# Antibody replacements against ribonuclease VapC

The target is ribonuclease VapC from Pseudomonadota: MVVVDTCGWIEWLIDGALAENFKPWLADTEQLLVPTSIQFELYKWVKRERGEVAALETVAWTEQGKVIALDSNIALLAADLALHYRLSFADAIIYASARQHGAELITADDHFEGLDCVTFFRYTGK

The starting antibody Fv, numbered sequentially along each chain, is: VH: QVQLQQSGAELVRPGTSVKISCKASGYDLTNLAIGWVKQRPGHGLEWIGDILPYFGYINYNEKFKGKATLTADTSSSTAYMQLSSLTSEDSAVYFCATGLIFGDYWGQGTTLTVSS VL: DIQMTQSSSSFSVSLGDRTTITCKASEDTDYGRAWFQQKPGNAPRLLISGTSSLQTGVPSRFSGSGSGKDYTLSITSLQTEDVATYYCQQFGDKFPTFGGGTKLEIK

All structures and binding outcomes here are predictions, with no experimental measurements behind them.

## Heavy Phe55 to Ile

Can isoleucine stand in for this CDR-H2 ring? Predicted binding is reduced. Phenylalanine covers Leu56, Val59 and Ala60 on a target helix, whereas isoleucine reaches only Leu56, and the antibody moves. This hydrophobic patch seems to need the broader side chain.

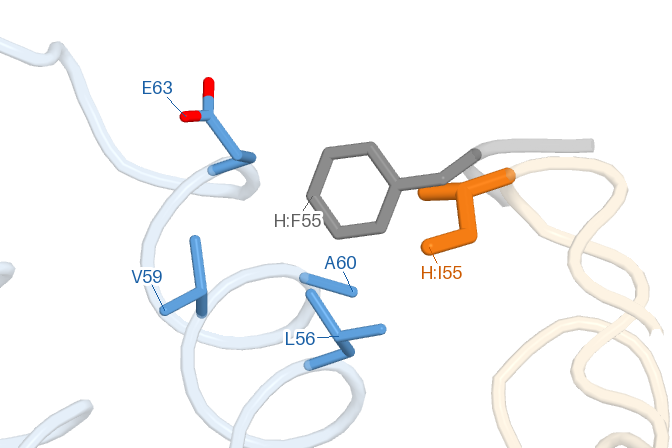
Heavy Phe55 to Ile near target Leu56, Val59 and Ala60, with the old side chain gray, the new orange and target residues blue. In every panel, a dashed line is a polar contact in that particular model; a bond that most other predictions lack is treated as absent in the text.

## Heavy Ile101 to Leu, light Ser49 to Gly

What follows from moving a CDR-H3 branch and removing a framework side chain? Predicted binding is essentially unchanged. Leucine keeps target Leu13 and adds Trp12 and Trp61, but loses a backbone hydrogen bond to Glu57 as the antibody repositions. Light position 49 stays peripheral. Gains and losses may cancel.

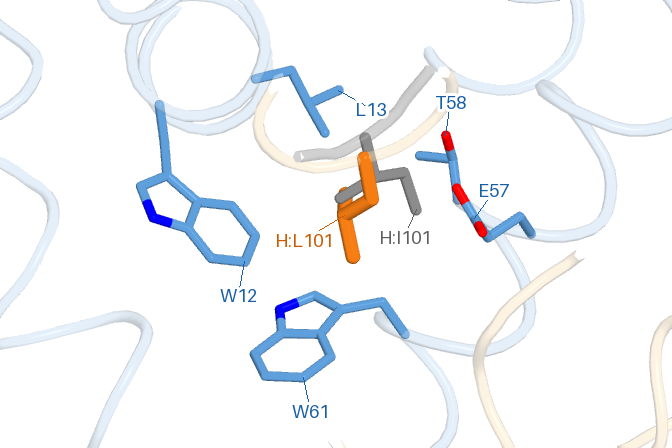
Heavy Ile101 to Leu beside target Trp12, Leu13, Glu57 and Trp61.

## Light Tyr31 to Phe, light Phe91 to Tyr

What if CDR-L1 loses a hydroxyl and CDR-L3 gains one? Predicted binding falls sharply. Originally, light Tyr31 rests against target Lys47, and light Phe91 against Arg50 and Gly51. The variant cannot be placed reliably, so contacts offer no explanation.

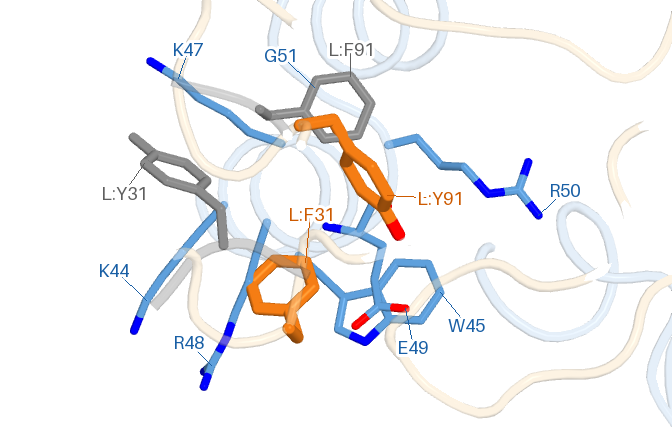
Light Tyr31 to Phe and Phe91 to Tyr, overlaid on the earlier pose near target Lys47, Arg50 and Gly51.

## Heavy Ile101 to Leu, light Tyr31 to Phe

How do these two conservative replacements fare together? They reduce predicted binding. Leucine again trades the bond to target Glu57 for contact with Trp12 and Trp61, while phenylalanine still meets Lys47. The missing hydroxyl is a suspect, but the contacts do not settle it.

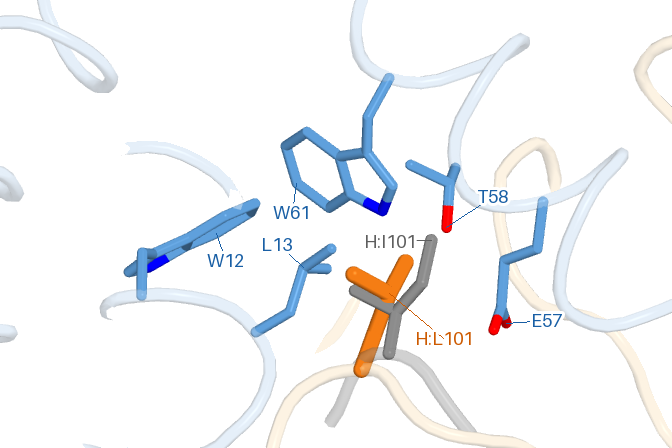
Heavy Ile101 to Leu among target Trp12, Leu13, Glu57 and Trp61.

## Heavy Asn31 to Tyr

What does an aromatic ring do at this CDR-H1 position? Predicted binding is improved, and the variant becomes the baseline. Asparagine only grazes the target helix. Tyrosine lies against Ala60 and Gln64, and its backbone hydrogen-bonds to Trp61. The antibody also resettles, bonding the backbones of heavy Phe102 and target Leu13. The ring plausibly covers surface that asparagine leaves unused.

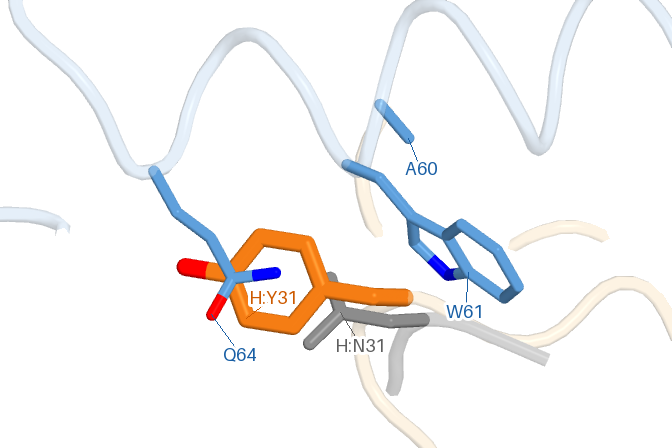
Heavy Asn31 to Tyr beside target Ala60, Trp61 and Gln64.

## Heavy Ala33 to Lys, light Lys94 to Arg

Do longer, positively charged side chains suit CDR-H1 and CDR-L3? Predicted binding is greatly reduced, and no dependable arrangement emerges. In the baseline, heavy Ala33 touches target Glu57 and bonds to it through its backbone, while light Lys94 merely brushes Glu52. Lysine may crowd Glu57 despite their opposite charges, though neither replacement is isolated.

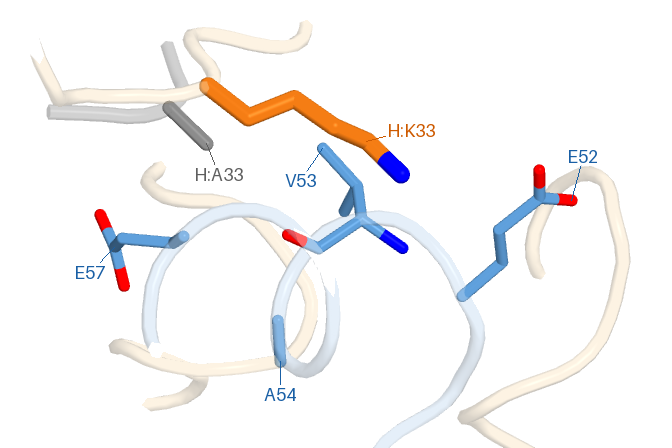
Heavy Ala33 to Lys, overlaid on the earlier pose near target Val53, Ala54 and Glu57.

## Heavy Leu32 to Asn, heavy Phe102 to Arg

What if CDR-H1 and CDR-H3 each turn a hydrophobic residue polar? Predicted binding stays about level. Asparagine gains a hydrogen bond to target Trp61. Arginine retains phenylalanine's contacts with Trp12, Leu13 and Trp61, but the backbone bond to Leu13 disappears, as does heavy Leu100's to Glu57. A ring appears dispensable at heavy position 102.

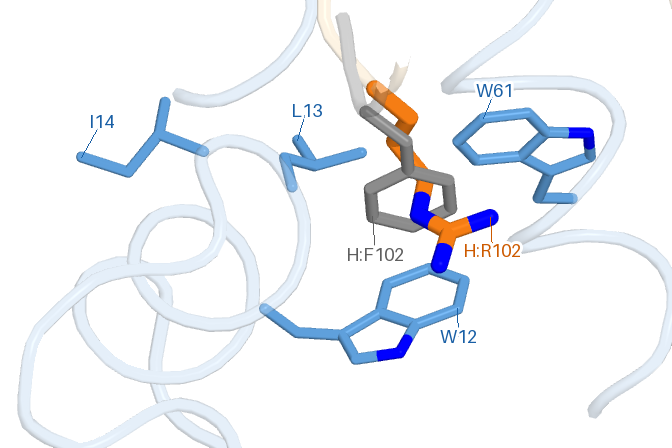
Heavy Phe102 to Arg against target Trp12, Leu13 and Trp61.

## Heavy Leu100 to Phe, light Ser49 to Asn

How does a CDR-H3 ring fare alongside a framework amide? This pair improves predicted binding and becomes the baseline. Leucine touches target Glu57 and Trp61; phenylalanine instead nestles among Leu13, Val46, Arg50 and Ala54, keeping the backbone bond to Glu57 but losing that to Arg50. Asparagine, like serine, meets Arg50. Better hydrophobic filling is a plausible reason, although the replacements share the credit.

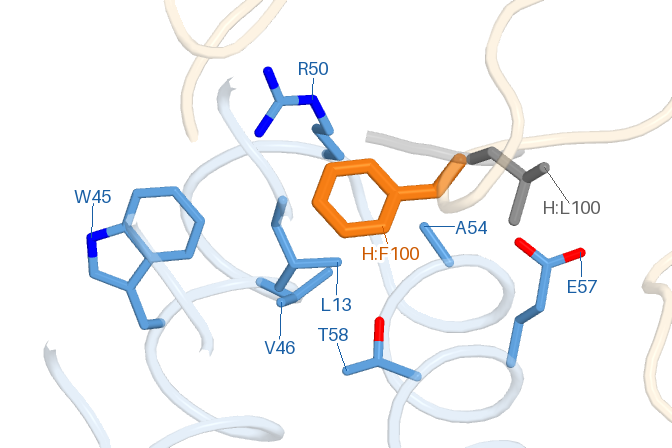
Heavy Leu100 to Phe among target Leu13, Val46, Arg50 and Ala54.

## Heavy Tyr31 to Arg

Can a positive charge replace this CDR-H1 ring? Predicted binding drops steeply. Arginine forms a salt bridge with target Asp15 and a hydrogen bond to Trp12's backbone, but abandons Ala60 and Gln64. The antibody is displaced, and heavy Tyr27 and Phe102 lose Trp61. The salt bridge apparently cannot repay the lost grip on the helix.

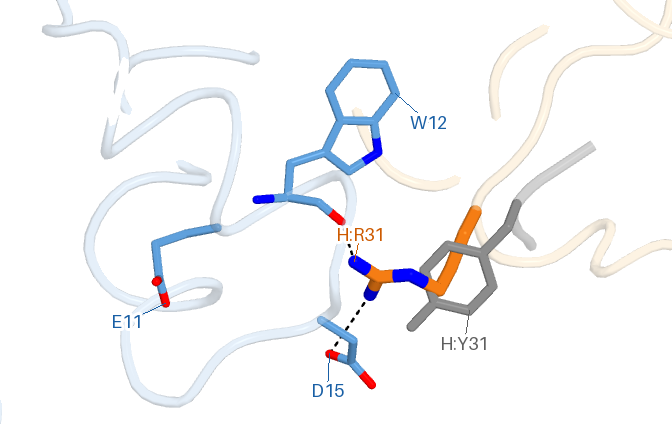
Heavy Tyr31 to Arg near target Trp12 and Asp15, with the old binder overlaid on the new pose.

## Heavy Gly99 to Ser, heavy Phe102 to Lys

What do a hydroxyl and an amine bring to CDR-H3? Predicted binding is improved, giving a new baseline. Where glycine hardly reaches the target, serine touches Ala54, hydrogen-bonds to Glu57 and bonds through its backbone to Arg50. Lysine keeps phenylalanine's contact with Trp61, adds Trp12 and Leu13, and bonds to Trp12's backbone. Together these seem to outweigh the backbone bonds to Glu57 lost by heavy Phe100 and Ile101.

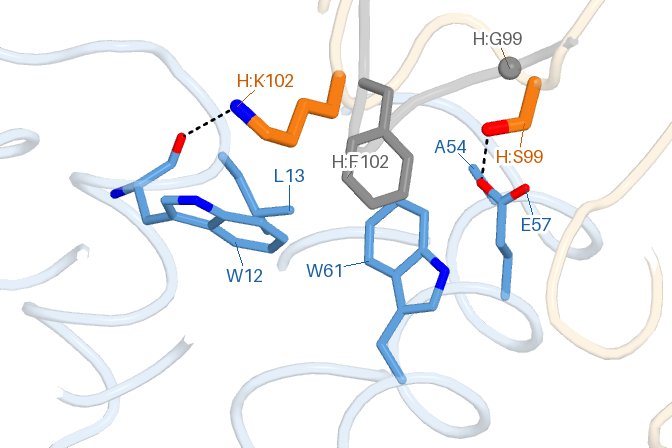
Heavy Gly99 to Ser and Phe102 to Lys near target Trp12, Glu57 and Trp61, with the old binder overlaid on the new pose.

## Heavy Asp50 to Glu, heavy Phe100 to Met

What about a longer CDR-H2 acid with a flexible CDR-H3 side chain? The combination reduces predicted binding. Glutamate meets target Val53 as aspartate does. Methionine, however, gives up the ring's contact with Arg50, and heavy Ser99 loses Arg50 and Ala54. The ring may help hold this loop in place.

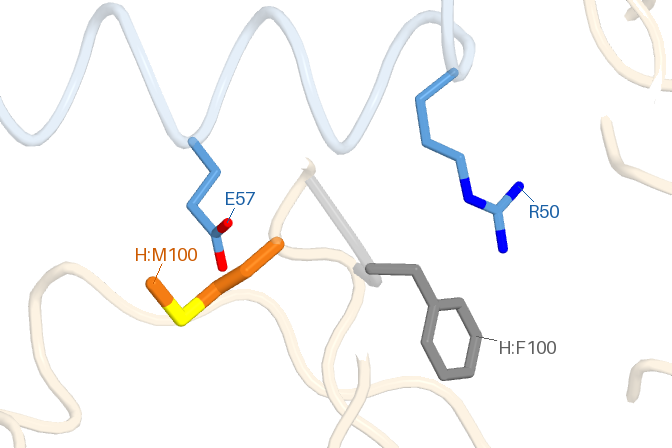
Heavy Phe100 to Met near target Arg50 and Glu57.

## Heavy Ala33 to Ser, heavy Tyr54 to Phe

Suppose CDR-H1 gains a hydroxyl while CDR-H2 loses one: what happens? Predicted binding is reduced. Serine adds a hydrogen bond to target Glu57. Phenylalanine still touches Ala60 and Glu63 but cannot make tyrosine's bond to Glu63, and heavy Tyr57 loses its bond to Glu52. These losses may outweigh the gain.

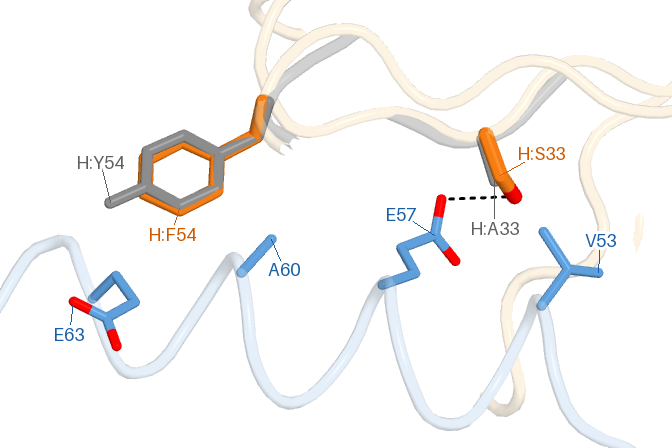
Heavy Ala33 to Ser and Tyr54 to Phe beside target Glu57, Ala60 and Glu63.

## Heavy Asp50 to Glu

What does the longer acid do alone? It leaves predicted binding about unchanged, and the baseline stands. Contact with target Val53 persists, while heavy Tyr57's bond to Glu52 goes. That bond therefore looks expendable, and methionine becomes the likelier cause of the earlier pair's decline.

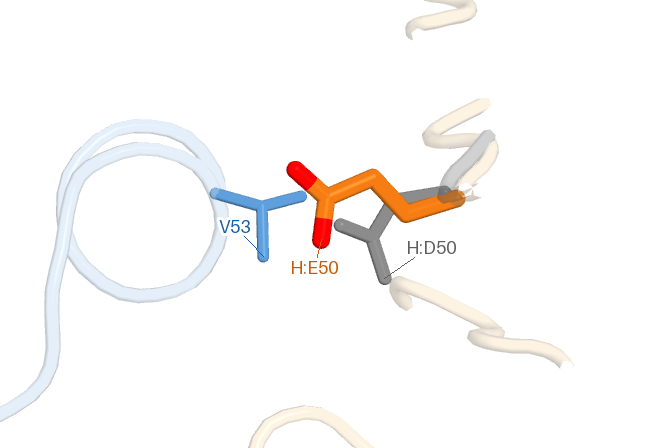
Heavy Asp50 to Glu next to target Val53.

## Heavy Ile101 to Leu, light Phe91 to Tyr

How does the present baseline take these CDR3 replacements? Predicted binding is much reduced. Isoleucine now spans target Leu13, Val46, Arg50, Ala54 and Trp61; leucine misses Leu13 and Trp61. Tyrosine bonds to Glu49's backbone but leaves Gly51. Both chains lose close fit, which may explain the size of the drop.

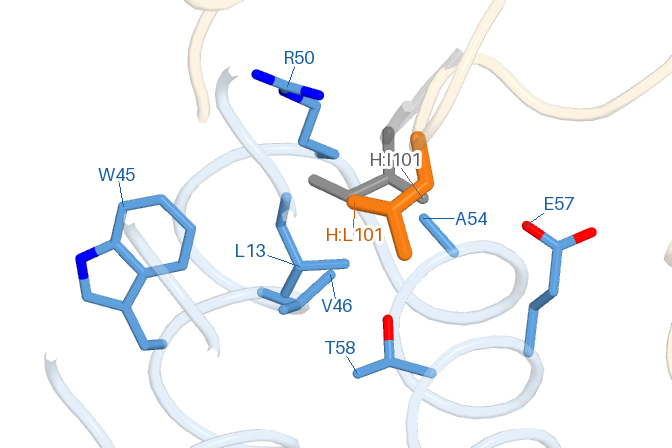
Heavy Ile101 to Leu among target Leu13, Val46, Arg50 and Ala54.

## Light Tyr31 to Phe, light Phe91 to Tyr

What does this hydroxyl exchange do with the altered heavy chain? Predicted binding is again reduced, though less severely. Both rings keep their neighbours, from target Lys47 to Gly51, and tyrosine bonds to Glu49's backbone. However, heavy Ser99 loses its bond to Arg50 and light Asn49 leaves Glu49, suggesting a disturbance around this target loop.

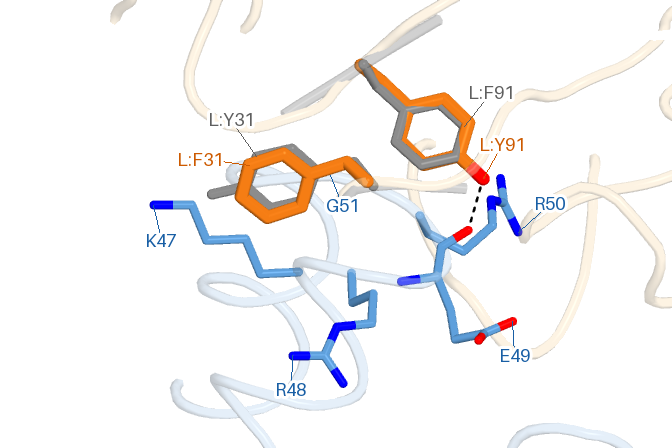
Light Tyr31 to Phe and Phe91 to Tyr along target Lys47 to Gly51.

## Heavy Ser99 to Leu

How does a larger, nonpolar side chain fare at this CDR-H3 position? It reduces predicted binding. Serine's bonds to target Arg50 and Glu57 vanish, and leucine only skims the surface. Heavy Phe100 also loses Arg50, and heavy Ile101 loses Ala54. The site appears to suit a small hydrogen-bond donor.

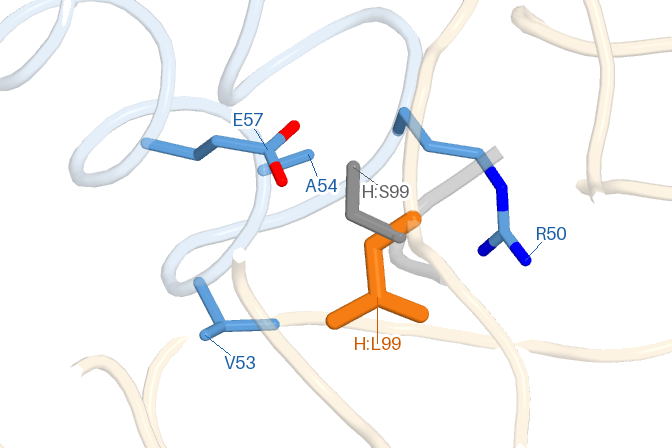
Heavy Ser99 to Leu near target Arg50, Ala54 and Glu57.

## The final design and the target's preferences

The best design carries heavy Asn31 to Tyr, Gly99 to Ser, Leu100 to Phe and Phe102 to Lys, plus light Ser49 to Asn. Its predicted binding is greatly improved over the start, with a confidently modelled interface.

Its sequence is: VH: QVQLQQSGAELVRPGTSVKISCKASGYDLTYLAIGWVKQRPGHGLEWIGDILPYFGYINYNEKFKGKATLTADTSSSTAYMQLSSLTSEDSAVYFCATSFIKGDYWGQGTTLTVSS VL: DIQMTQSSSSFSVSLGDRTTITCKASEDTDYGRAWFQQKPGNAPRLLINGTSSLQTGVPSRFSGSGSGKDYTLSITSLQTEDVATYYCQQFGDKFPTFGGGTKLEIK

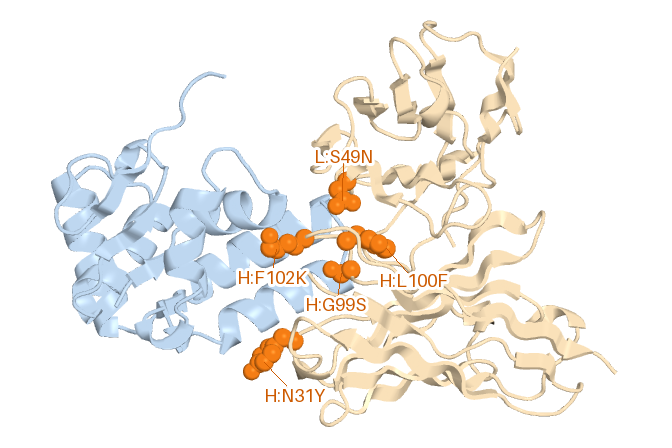
The final complex, with the target pale blue, the binder pale orange and side chains that differ from the start as orange spheres.

The predictions favor aromatic cover along the target helix from Leu56 to Gln64, supplied by heavy Tyr31, Phe55 and Tyr54, whose hydroxyl reaches Glu63. Beside target Glu57 they favor small residues, heavy Ala33 and Ser99. In CDR-H3, they favor Phe100 against target Arg50, Ile101 between Leu13, Val46, Ala54 and Trp61, and the long, polar-tipped Lys102 at Trp12. Light Tyr31 and Phe91 suit the stretch from target Lys47 to Gly51, while heavy position 50 accepts either acid.

They argue against trading heavy-chain rings for isoleucine at 55, arginine at 31 or, probably, methionine at 100, and against leucine at heavy 99. Lysine at heavy 33, phenylalanine at light 31 and tyrosine at light 91 also look unfavorable, though each appears only in pairs. A new salt bridge or hydrogen bond is not predicted to help reliably when the surrounding fit suffers.